# Mutational analysis of an antibody Fv against a CGNR zinc finger protein

A helical methionine, flanked by glutamate and arginine side chains, marked the site examined on the CGNR zinc finger domain-containing protein from Leucobacter. The binder was an antibody Fv with heavy (HC) and light (LC) chains. None of the designs was made or assayed; all structures and binding effects are predictions.

Target sequence: MTQSYATDDRPLGLRFVVEAINDVETETSWRGLCERRGDAALGERAFDEGRFAEAKAMLRRVFAEPELASAAPIINETLTAHQVTQQLTQLADGRWALRPIPQGPHDDAAATLLALGSFGLARWASDQGRAAWGICVAPGCERVFVDEGRKEPQRFCGTTCATRVRVAAHRRKQQSR

Starting Fv: VH: QVQLVQSGAEVKKPGSSVKVSCKASGGSILVGGVSWVRQAPGQGLEWMGWIFPLFPAANYAQKFQGRVIITADESSNTAYMELNSLKSEDTAVYYCAKRSLRTTEGGGGTYYDYLDIWGQGTMVTVSS VL: DIVLTQTPLSLPVSLGDQASISCRSSQSLQRGNFGSYLHWYLQKPGQSPKLLIYKASERESGVPDRFSGSGSGTDFTLKISRVEAEDLGVYFCSQDGFFKPITFGAGTKLELK

Co-folded model of the target and the binder:
Amino acid sequence: MTQSYATDDRPLGLRFVVEAINDVETETSWRGLCERRGDAALGERAFDEGRFAEAKAMLRRVFAEPELASAAPIINETLTAHQVTQQLTQLADGRWALRPIPQGPHDDAAATLLALGSFGLARWASDQGRAAWGICVAPGCERVFVDEGRKEPQRFCGTTCATRVRVAAHRRKQQSR
Amino acid sequence: QVQLVQSGAEVKKPGSSVKVSCKASGGSILVGGVSWVRQAPGQGLEWMGWIFPLFPAANYAQKFQGRVIITADESSNTAYMELNSLKSEDTAVYYCAKRSLRTTEGGGGTYYDYLDIWGQGTMVTVSS
Amino acid sequence: DIVLTQTPLSLPVSLGDQASISCRSSQSLQRGNFGSYLHWYLQKPGQSPKLLIYKASERESGVPDRFSGSGSGTDFTLKISRVEAEDLGVYFCSQDGFFKPITFGAGTKLELK
């Protein structure tokens, strides 16, 4: 297990959000994610596949915005609709950190994702001073990712997709000869 | 396969209101949001607003702010567009339209990008 | 709002001709590295619009390969390699307005000479 390259290891931060968007399709996978990230109670919230897919699509809209001026209205409307409060929580390693608690009349899995996602993206944008995120450009992928201030914008969700595209481009050069 | 069926044609007097319904079958009206688009006779398409069910308020085109109300009712699987203070220039065909959810083969993306499911249209005629 | 300008507004053709329709956006429609969010619709008389091309160049399911879209940023083109009778109608370009107004071009009427 390598370190998170997103560096957002805060409780229920963007590592959680990115995994939910990319990997959760079912109630079972939602529960599994919540357990792995140390908040099994969120996994017990009502899960509707259609509503969850909509929540993922809303957040993907933000990940698709390369400019913070364009992303901010989306984030702000979502923050207004799906709020969090903060709880100062002691982590297993003894450190103290703020943990977002989704708040509001809607407490299902979809609303939880929107609350954590909009808060996480807002906080990340504030930390980074820009829309430091993206969607993988590898054909057929389109997974979301967060980007930690490199000289060049990150294009791929990980090394597997980067390698796949590089290998395909190399083959095309050889065939064009 | 989602289908959208709209309410029938209406004739209205200036100053009155119209409420057009848009019922979904084969899927939920709430998934993917609903947009309303109108088309005056012989003219182009004009977006009026949208509602996404996870958001508490609809979003409206500036031209229609204060006159249009877009709602959705999950129990009847129906979206509604109400246009108030009708004028003769509001004579048009009114469409509801939805965006499909799409997923990528890589498993990373579910998104809405375009209106691919359209209702049949509802003609609203405003005349004295 | 983003303004889409289509040219021409009327395009007379004979069956079998190649047709080309232009759409210019007042602002870039490029979204990072994953393309431009410009879509093409066909509206036949008495029918609602039907999606042909999404994200500038991707054909919707069931759309014949004689339709192709190209362009990026602000300049986009729809081409029909060999016009058939069922291709006649009005073509609209559109841009996504998720938290911005969705906008449409004025339309291009493809009609027989």

Numbering is sequential along each chain rather than by an antibody scheme, and residues without HC or LC belong to the target. Initially, CDR-H2 lay against Glu54, Met58 and Thr78, CDR-H3 reached Arg60 and the Gly140 loop, and the LC met Arg61, Glu65 and Ile74. Each mutant was built on and compared with the reference, the best design up to that point.

## 1. HC G32Y/D113E

HC Gly32 grazed Glu54, and HC Asp113 formed a salt bridge with Arg61. Mutating both gave a much poorer predicted binder, with no reliable pose. The tyrosine may have disturbed CDR-H1, or the longer acid may have misaligned the salt bridge.

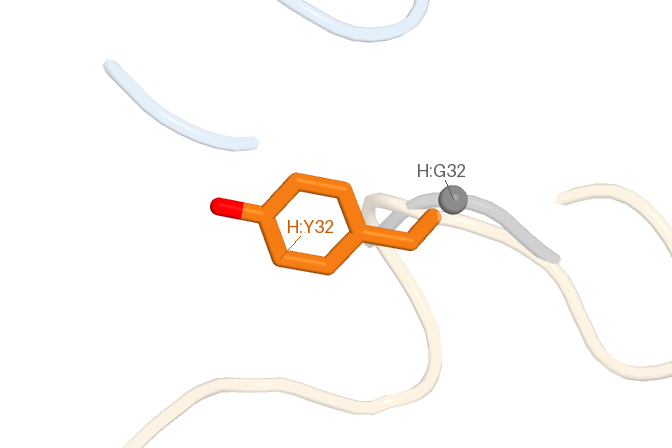
HC G32Y overlaid on the earlier pose, with old side chain gray and new orange; target residues, blue elsewhere, are too distant to appear. Each close-up shows one of several predicted models, with close polar atoms joined by dashes; a bond that most other predictions lack is treated as absent in the text.

## 2. HC L54T/L101W with LC D96N

HC Leu54 packed against Glu54, Ala55 and Leu114, its backbone hydrogen-bonded to His82. HC Leu101 rested on Ala53, and LC Asp96 brushed Arg61. The predicted loss was large. No dependable complex emerged, and the three mutations could not be separated.

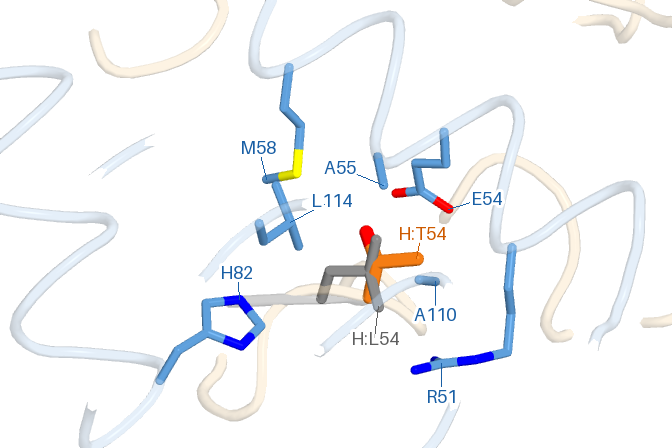
HC L54T among Glu54, Ala55, Met58, His82 and Leu114.

## 3. HC L54T

This mutant changed only HC Leu54, the neighbour of Glu54, Ala55, His82 and Leu114. It underperformed severely in silico and could not be placed with confidence. Threonine is short, polar and branched near the backbone, so it probably could not reproduce leucine's nonpolar packing.

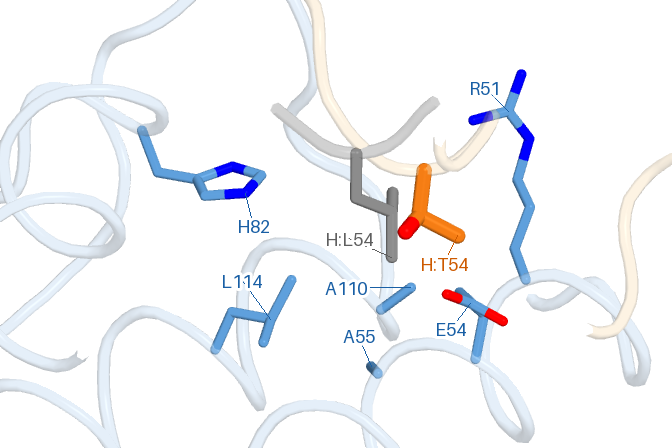
HC L54T beside Glu54, Ala55, His82 and Leu114.

## 4. HC F52D/L54V

HC Phe52 lay against Glu54 and Met58, while HC Leu54 reached Ala55 and Leu114. The mutations were predicted to impair binding greatly, leaving the pose uncertain. Aspartate would put a negative charge near Glu54 and valine would shorten a hydrophobic contact; either could have been responsible.

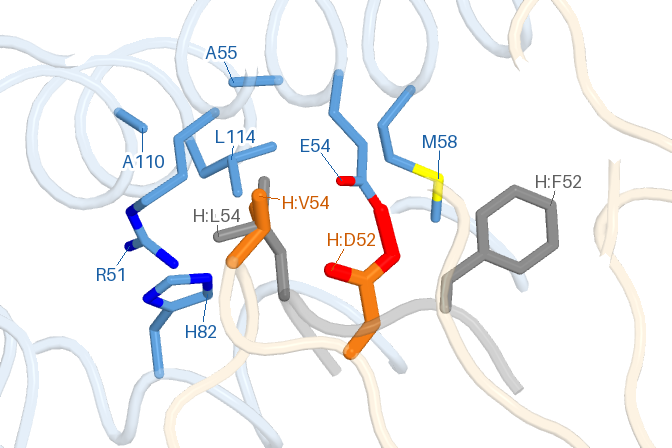
HC F52D/L54V with Glu54, Ala55, Met58 and Leu114.

## 5. HC V31I

HC Val31, in CDR-H1, touched Gly50. Isoleucine left predicted binding essentially unchanged and was not retained. It reached Glu54 as well as Gly50, and HC Tyr111 gained Ala57, but HC Tyr112 lost its packing and HC Gly106 its hydrogen bond to Gly140. These changes may have cancelled out.

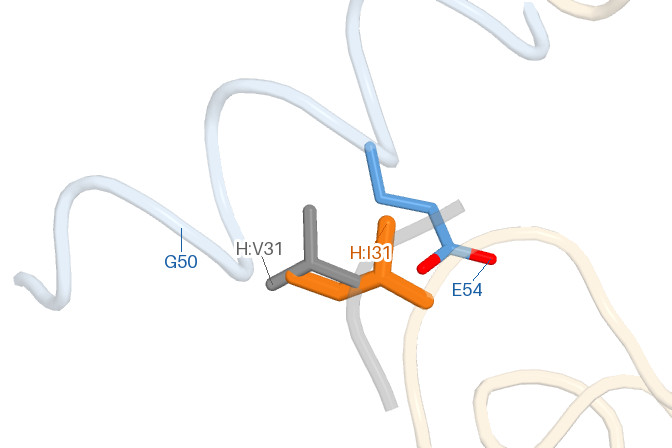
HC V31I next to Gly50 and Glu54.

## 6. HC L54F with LC K55Y/F98I

HC Leu54 contacted Glu54, Ala55 and Leu114, and LC Phe98 covered Met58, Arg61 and Ile74; LC Lys55 had no consistent partner. The mutant was a poorer predicted binder and lacked a trustworthy pose. A ring may have fitted badly at HC position 54, or been missed at LC position 98.

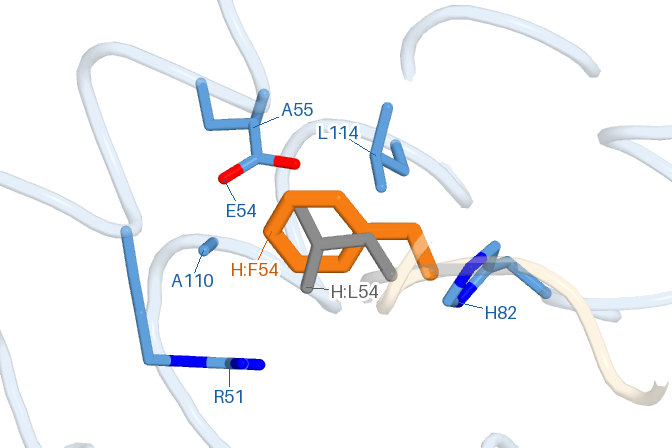
HC L54F near Glu54, Ala55, His82 and Leu114.

## 7. HC G106Y/G109D

In CDR-H3, HC Gly106 bonded backbone to backbone with Gly140, and HC Gly109 lightly touched Arg60. Replacing them brought a predicted loss. With no settled pose, contacts offered no explanation, although removing glycines may have restricted the loop unfavourably.

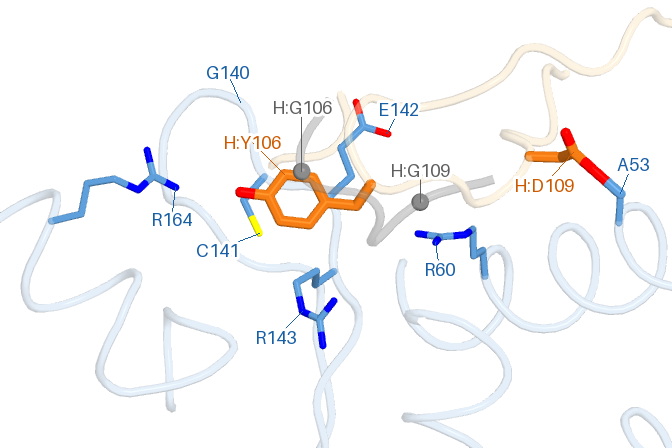
HC G106Y/G109D with Ala53, Arg60, Gly140 and Glu142.

## 8. HC V31T/F55L

HC Val31 touched Gly50, and HC Phe55 of CDR-H2 lay across Met58, Glu77 and Thr78. This mutant outperformed the starting design in silico and became the reference.

HC Leu55 kept Met58 and Thr78 but exchanged Glu77 for Ile74, while HC Thr31 only skimmed Glu54. Hydrogen bonds formed from HC Tyr111 to Glu54 and from the HC Gly109 backbone to Arg60, although HC Tyr112 and LC Phe98 lost some packing. Leucine plausibly fitted better between Met58 and Ile74, but neither mutation was examined alone.

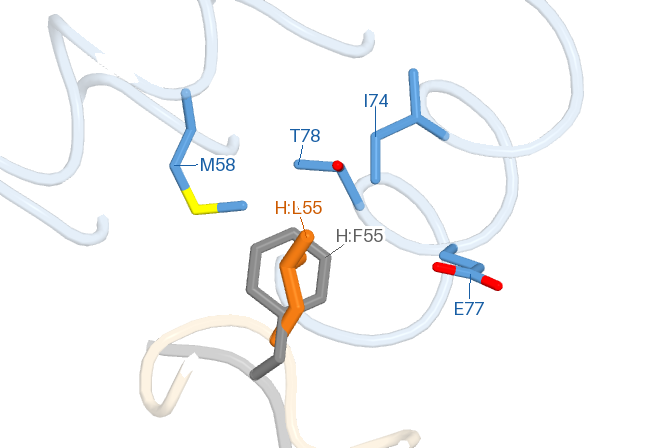
HC F55L against Met58, Ile74, Glu77 and Thr78.

## 9. HC R102N/G107K with LC F98Y

In the new reference, HC Arg102 formed a salt bridge with Glu142, the HC Gly107 backbone bonded to Arg60, and LC Phe98 leaned on Arg61. A large predicted loss followed, without a credible pose. Lost charge pairing, reduced loop freedom and the added hydroxyl were all possible causes.

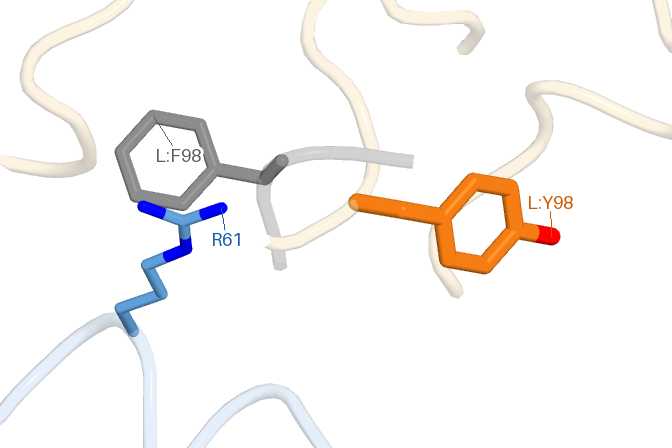
LC F98Y beside Arg61.

## 10. HC L55Y with LC F98Y

Tyrosines replaced HC Leu55, which contacted Met58, Ile74 and Thr78, and LC Phe98, which contacted Arg61. The result was a far poorer predicted binder whose placement was unresolved. Burying a hydroxyl without a partner is costly, and this may have applied at either position.

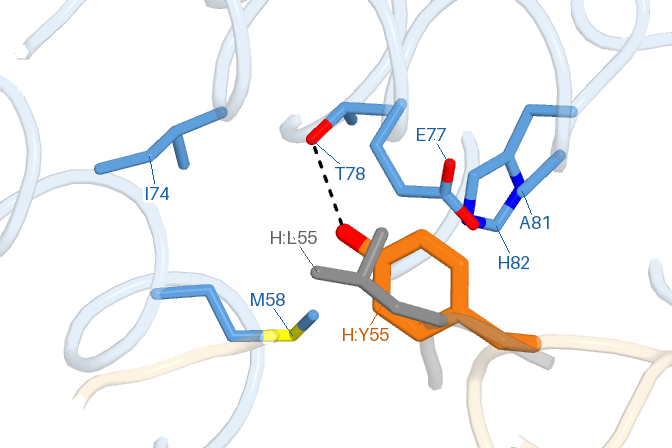
HC L55Y among Met58, Ile74, Glu77 and Thr78.

## 11. HC A57L

HC Ala57, in CDR-H2, made no persistent contact with the target. Leucine was predicted to improve binding greatly and was carried forward.

The longer side chain reached Met58 and Thr78, probably covering nonpolar surface that alanine had left unused. Nearby, HC Leu54 packed against Arg51 and moved its backbone hydrogen bond there from His82, and HC Leu55 gained Glu54. The improvement came despite loss of the salt bridge between HC Arg102 and Glu142.

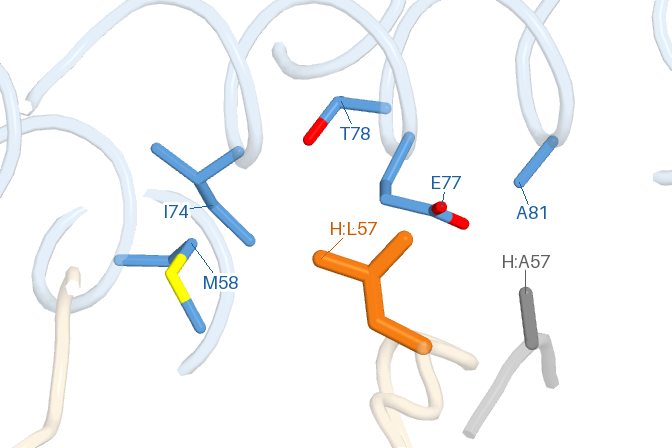
HC A57L with Met58, Ile74, Glu77 and Thr78, the previous binder overlaid on the new pose.

## 12. HC F52Y/P53Q/G106R

HC Phe52 rested on Met58, HC Pro53 had no stable contact, and HC Gly106 now grazed Glu25. The mutant underperformed the reference by a wide margin in silico.

HC Tyr52 kept Met58 and HC Gln53 found no partner, while HC Arg106 approached the like-charged Arg143. The pose shifted, parting HC Trp50 from Ile74 and HC Leu54 from Arg51. Charge repulsion or a disturbed CDR-H2 could have contributed.

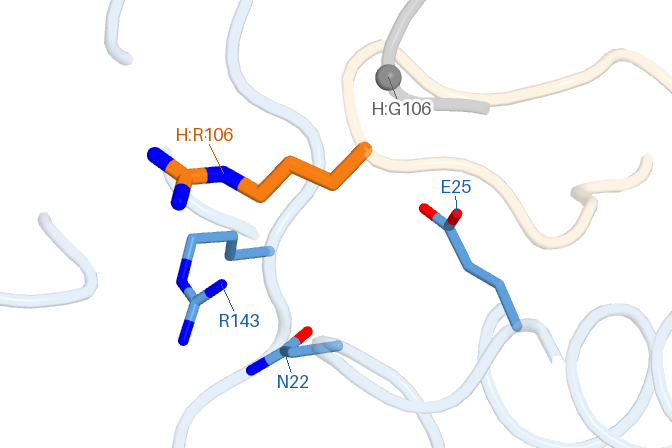
HC G106R near Asn22, Glu25 and Arg143.

## 13. HC G32E

The backbone of HC Gly32 was by now hydrogen-bonded to Glu54. Glutamate produced a large predicted loss and no reliable complex. Repulsion from Glu54 was plausible, but the earlier loss with a mutant carrying tyrosine here suggested that the position might simply need glycine's small size or backbone freedom.

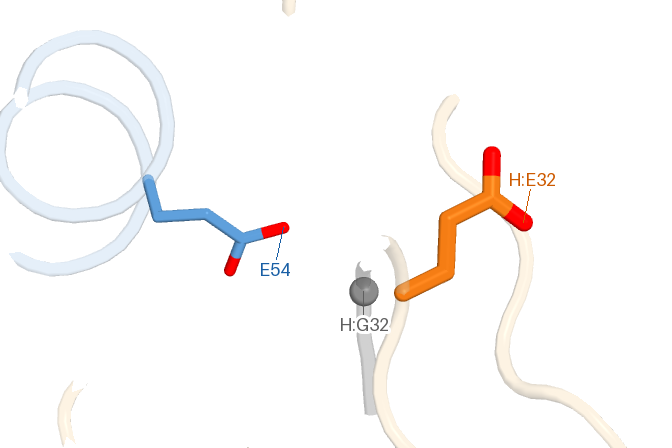
HC G32E beside Glu54.

## 14. HC F52Y

Here the only change was a hydroxyl on HC Phe52, the ring contacting Met58. It was predicted to impair binding severely. Tyrosine still touched Met58, and LC Phe34 gained Glu142, but HC Leu57 left Thr78. Hydrogen bonds from HC Gly109 to Arg60 and from HC Tyr111 to the Glu54 backbone also disappeared. The site apparently could not accept a polar group without unsettling its neighbours.

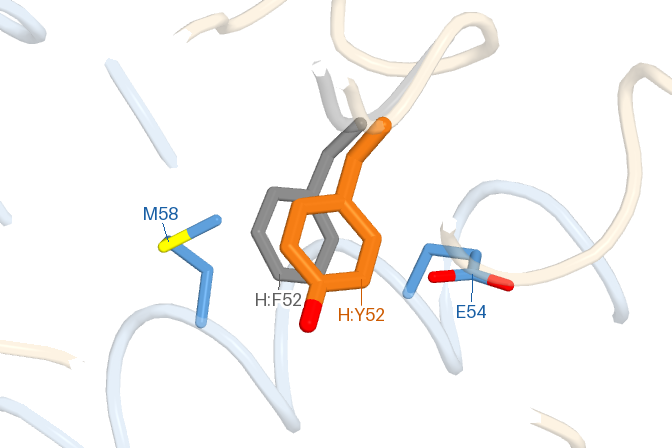
HC F52Y with Glu54 and Met58.

## 15. HC G106R/G108S/G109P

HC Gly106 brushed Glu25, HC Gly108 had no steady partner, and the HC Gly109 backbone bonded to Arg60. The triple mutant was a better predicted binder and became the reference.

HC Arg106 packed against Gly140 and Glu142 and hydrogen-bonded to the Gly140 backbone. HC Ser108 touched Arg60 and bonded to Glu142, while HC Pro109 covered Lys56 and Ala53, the latter vacated by HC Leu101. Serine and proline may have shaped the loop to direct the arginine, which in mutant 12 had approached Arg143, but individual contributions were not isolated.

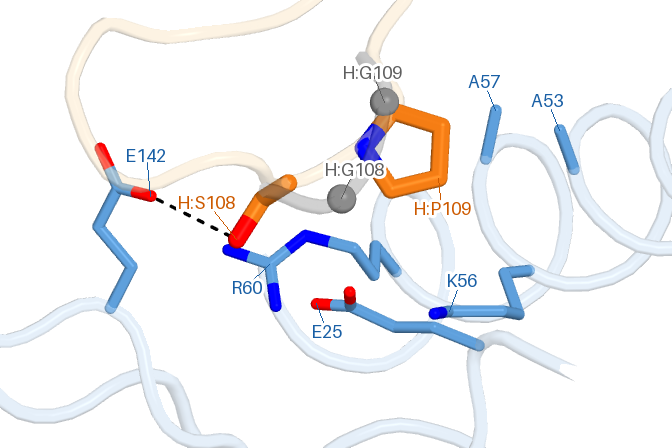
HC G108S/G109P with Ala53, Lys56, Arg60 and Glu142.

## 16. HC L55G with LC F98L

HC Leu55 now contacted Glu54, Met58 and Leu114, its backbone bonded to His82, and LC Phe98 spanned Met58 and Arg61. Shrinking both caused a large predicted loss.

HC Gly55 scarcely reached Ala81 and His82, and LC Leu98 kept only Arg61. HC Leu57 also left Met58, and LC Arg31 lost its salt bridge to Glu65. Uncovering the methionine probably outweighed the packing gained by HC Leu54 and HC Tyr111.

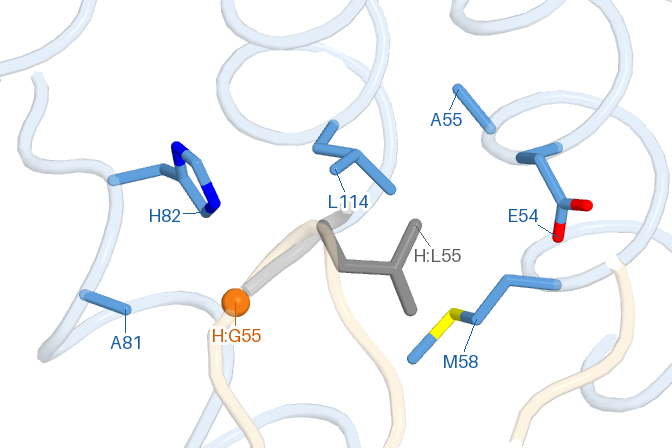
HC L55G among Glu54, Met58, Ala81, His82 and Leu114.

## 17. HC L57F/R106D

HC Leu57 lay against Met58 and Glu77, and HC Arg106 engaged Gly140 and Glu142. In silico, this mutant underperformed the reference. HC Phe57 added Ile74, but HC Trp50 lost it. HC Asp106 bonded to the Glu142 backbone, while HC Thr104 and HC Ser108 lost their hydrogen bonds to that residue. The ring may have displaced a neighbour, or the acid may have disrupted the polar network around Glu142.

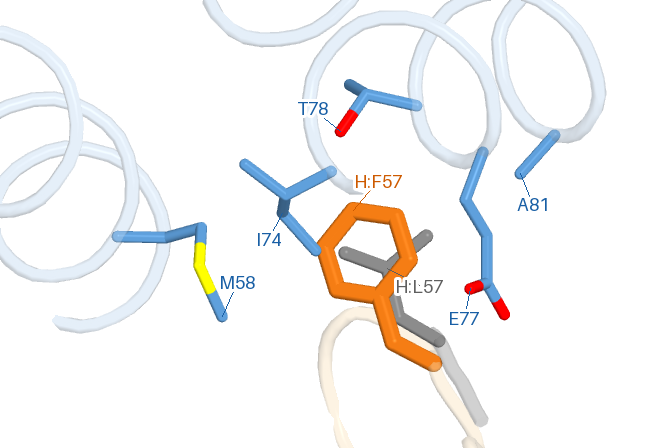
HC L57F against Met58, Ile74 and Glu77.

## The final design and the preferences of the site

The best design overall was mutant 15, carrying HC V31T/F55L/A57L/G106R/G108S/G109P and an unchanged LC. It was a far better predicted binder than the starting Fv, with a confidently modelled interface.

Final Fv: VH: QVQLVQSGAEVKKPGSSVKVSCKASGGSILTGGVSWVRQAPGQGLEWMGWIFPLLPLANYAQKFQGRVIITADESSNTAYMELNSLKSEDTAVYYCAKRSLRTTERGSPTYYDYLDIWGQGTMVTVSS VL: DIVLTQTPLSLPVSLGDQASISCRSSQSLQRGNFGSYLHWYLQKPGQSPKLLIYKASERESGVPDRFSGSGSGTDFTLKISRVEAEDLGVYFCSQDGFFKPITFGAGTKLELK

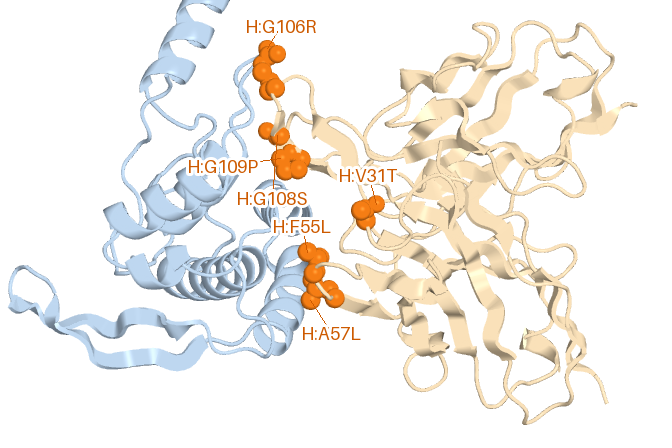
The final complex, with the target pale blue, the binder pale orange and side chains differing from the start as orange spheres.

Above all, the predictions favoured a fitted hydrophobic cover over Met58, supplied by HC Phe52, HC Leu55, HC Leu57, HC Tyr111 and LC Phe98. Leucine suited HC positions 54, 55 and 57, and extending HC Ala57 gave the only gain traceable to a single mutation. The aromatic rings of HC Trp50 and LC Phe99 continued the cover over Ile74.

Around this core, the predictions favoured polar partners: the HC Gly32 backbone and HC Tyr111 at Glu54, and arginine, serine and proline together at HC positions 106, 108 and 109, spanning from Glu142 to Ala53. The basic LC Arg31 and LC Lys100 paired with Glu65 and Glu67.

They disfavoured tyrosine at HC position 52, threonine at HC position 54 and glutamate at HC position 32, each sufficient for a large predicted loss. Less certainly, because the evidence came from combined mutations, they argued against glycine or tyrosine at HC position 55, phenylalanine at HC position 57, an acid near Glu142, and replacement of LC Phe98.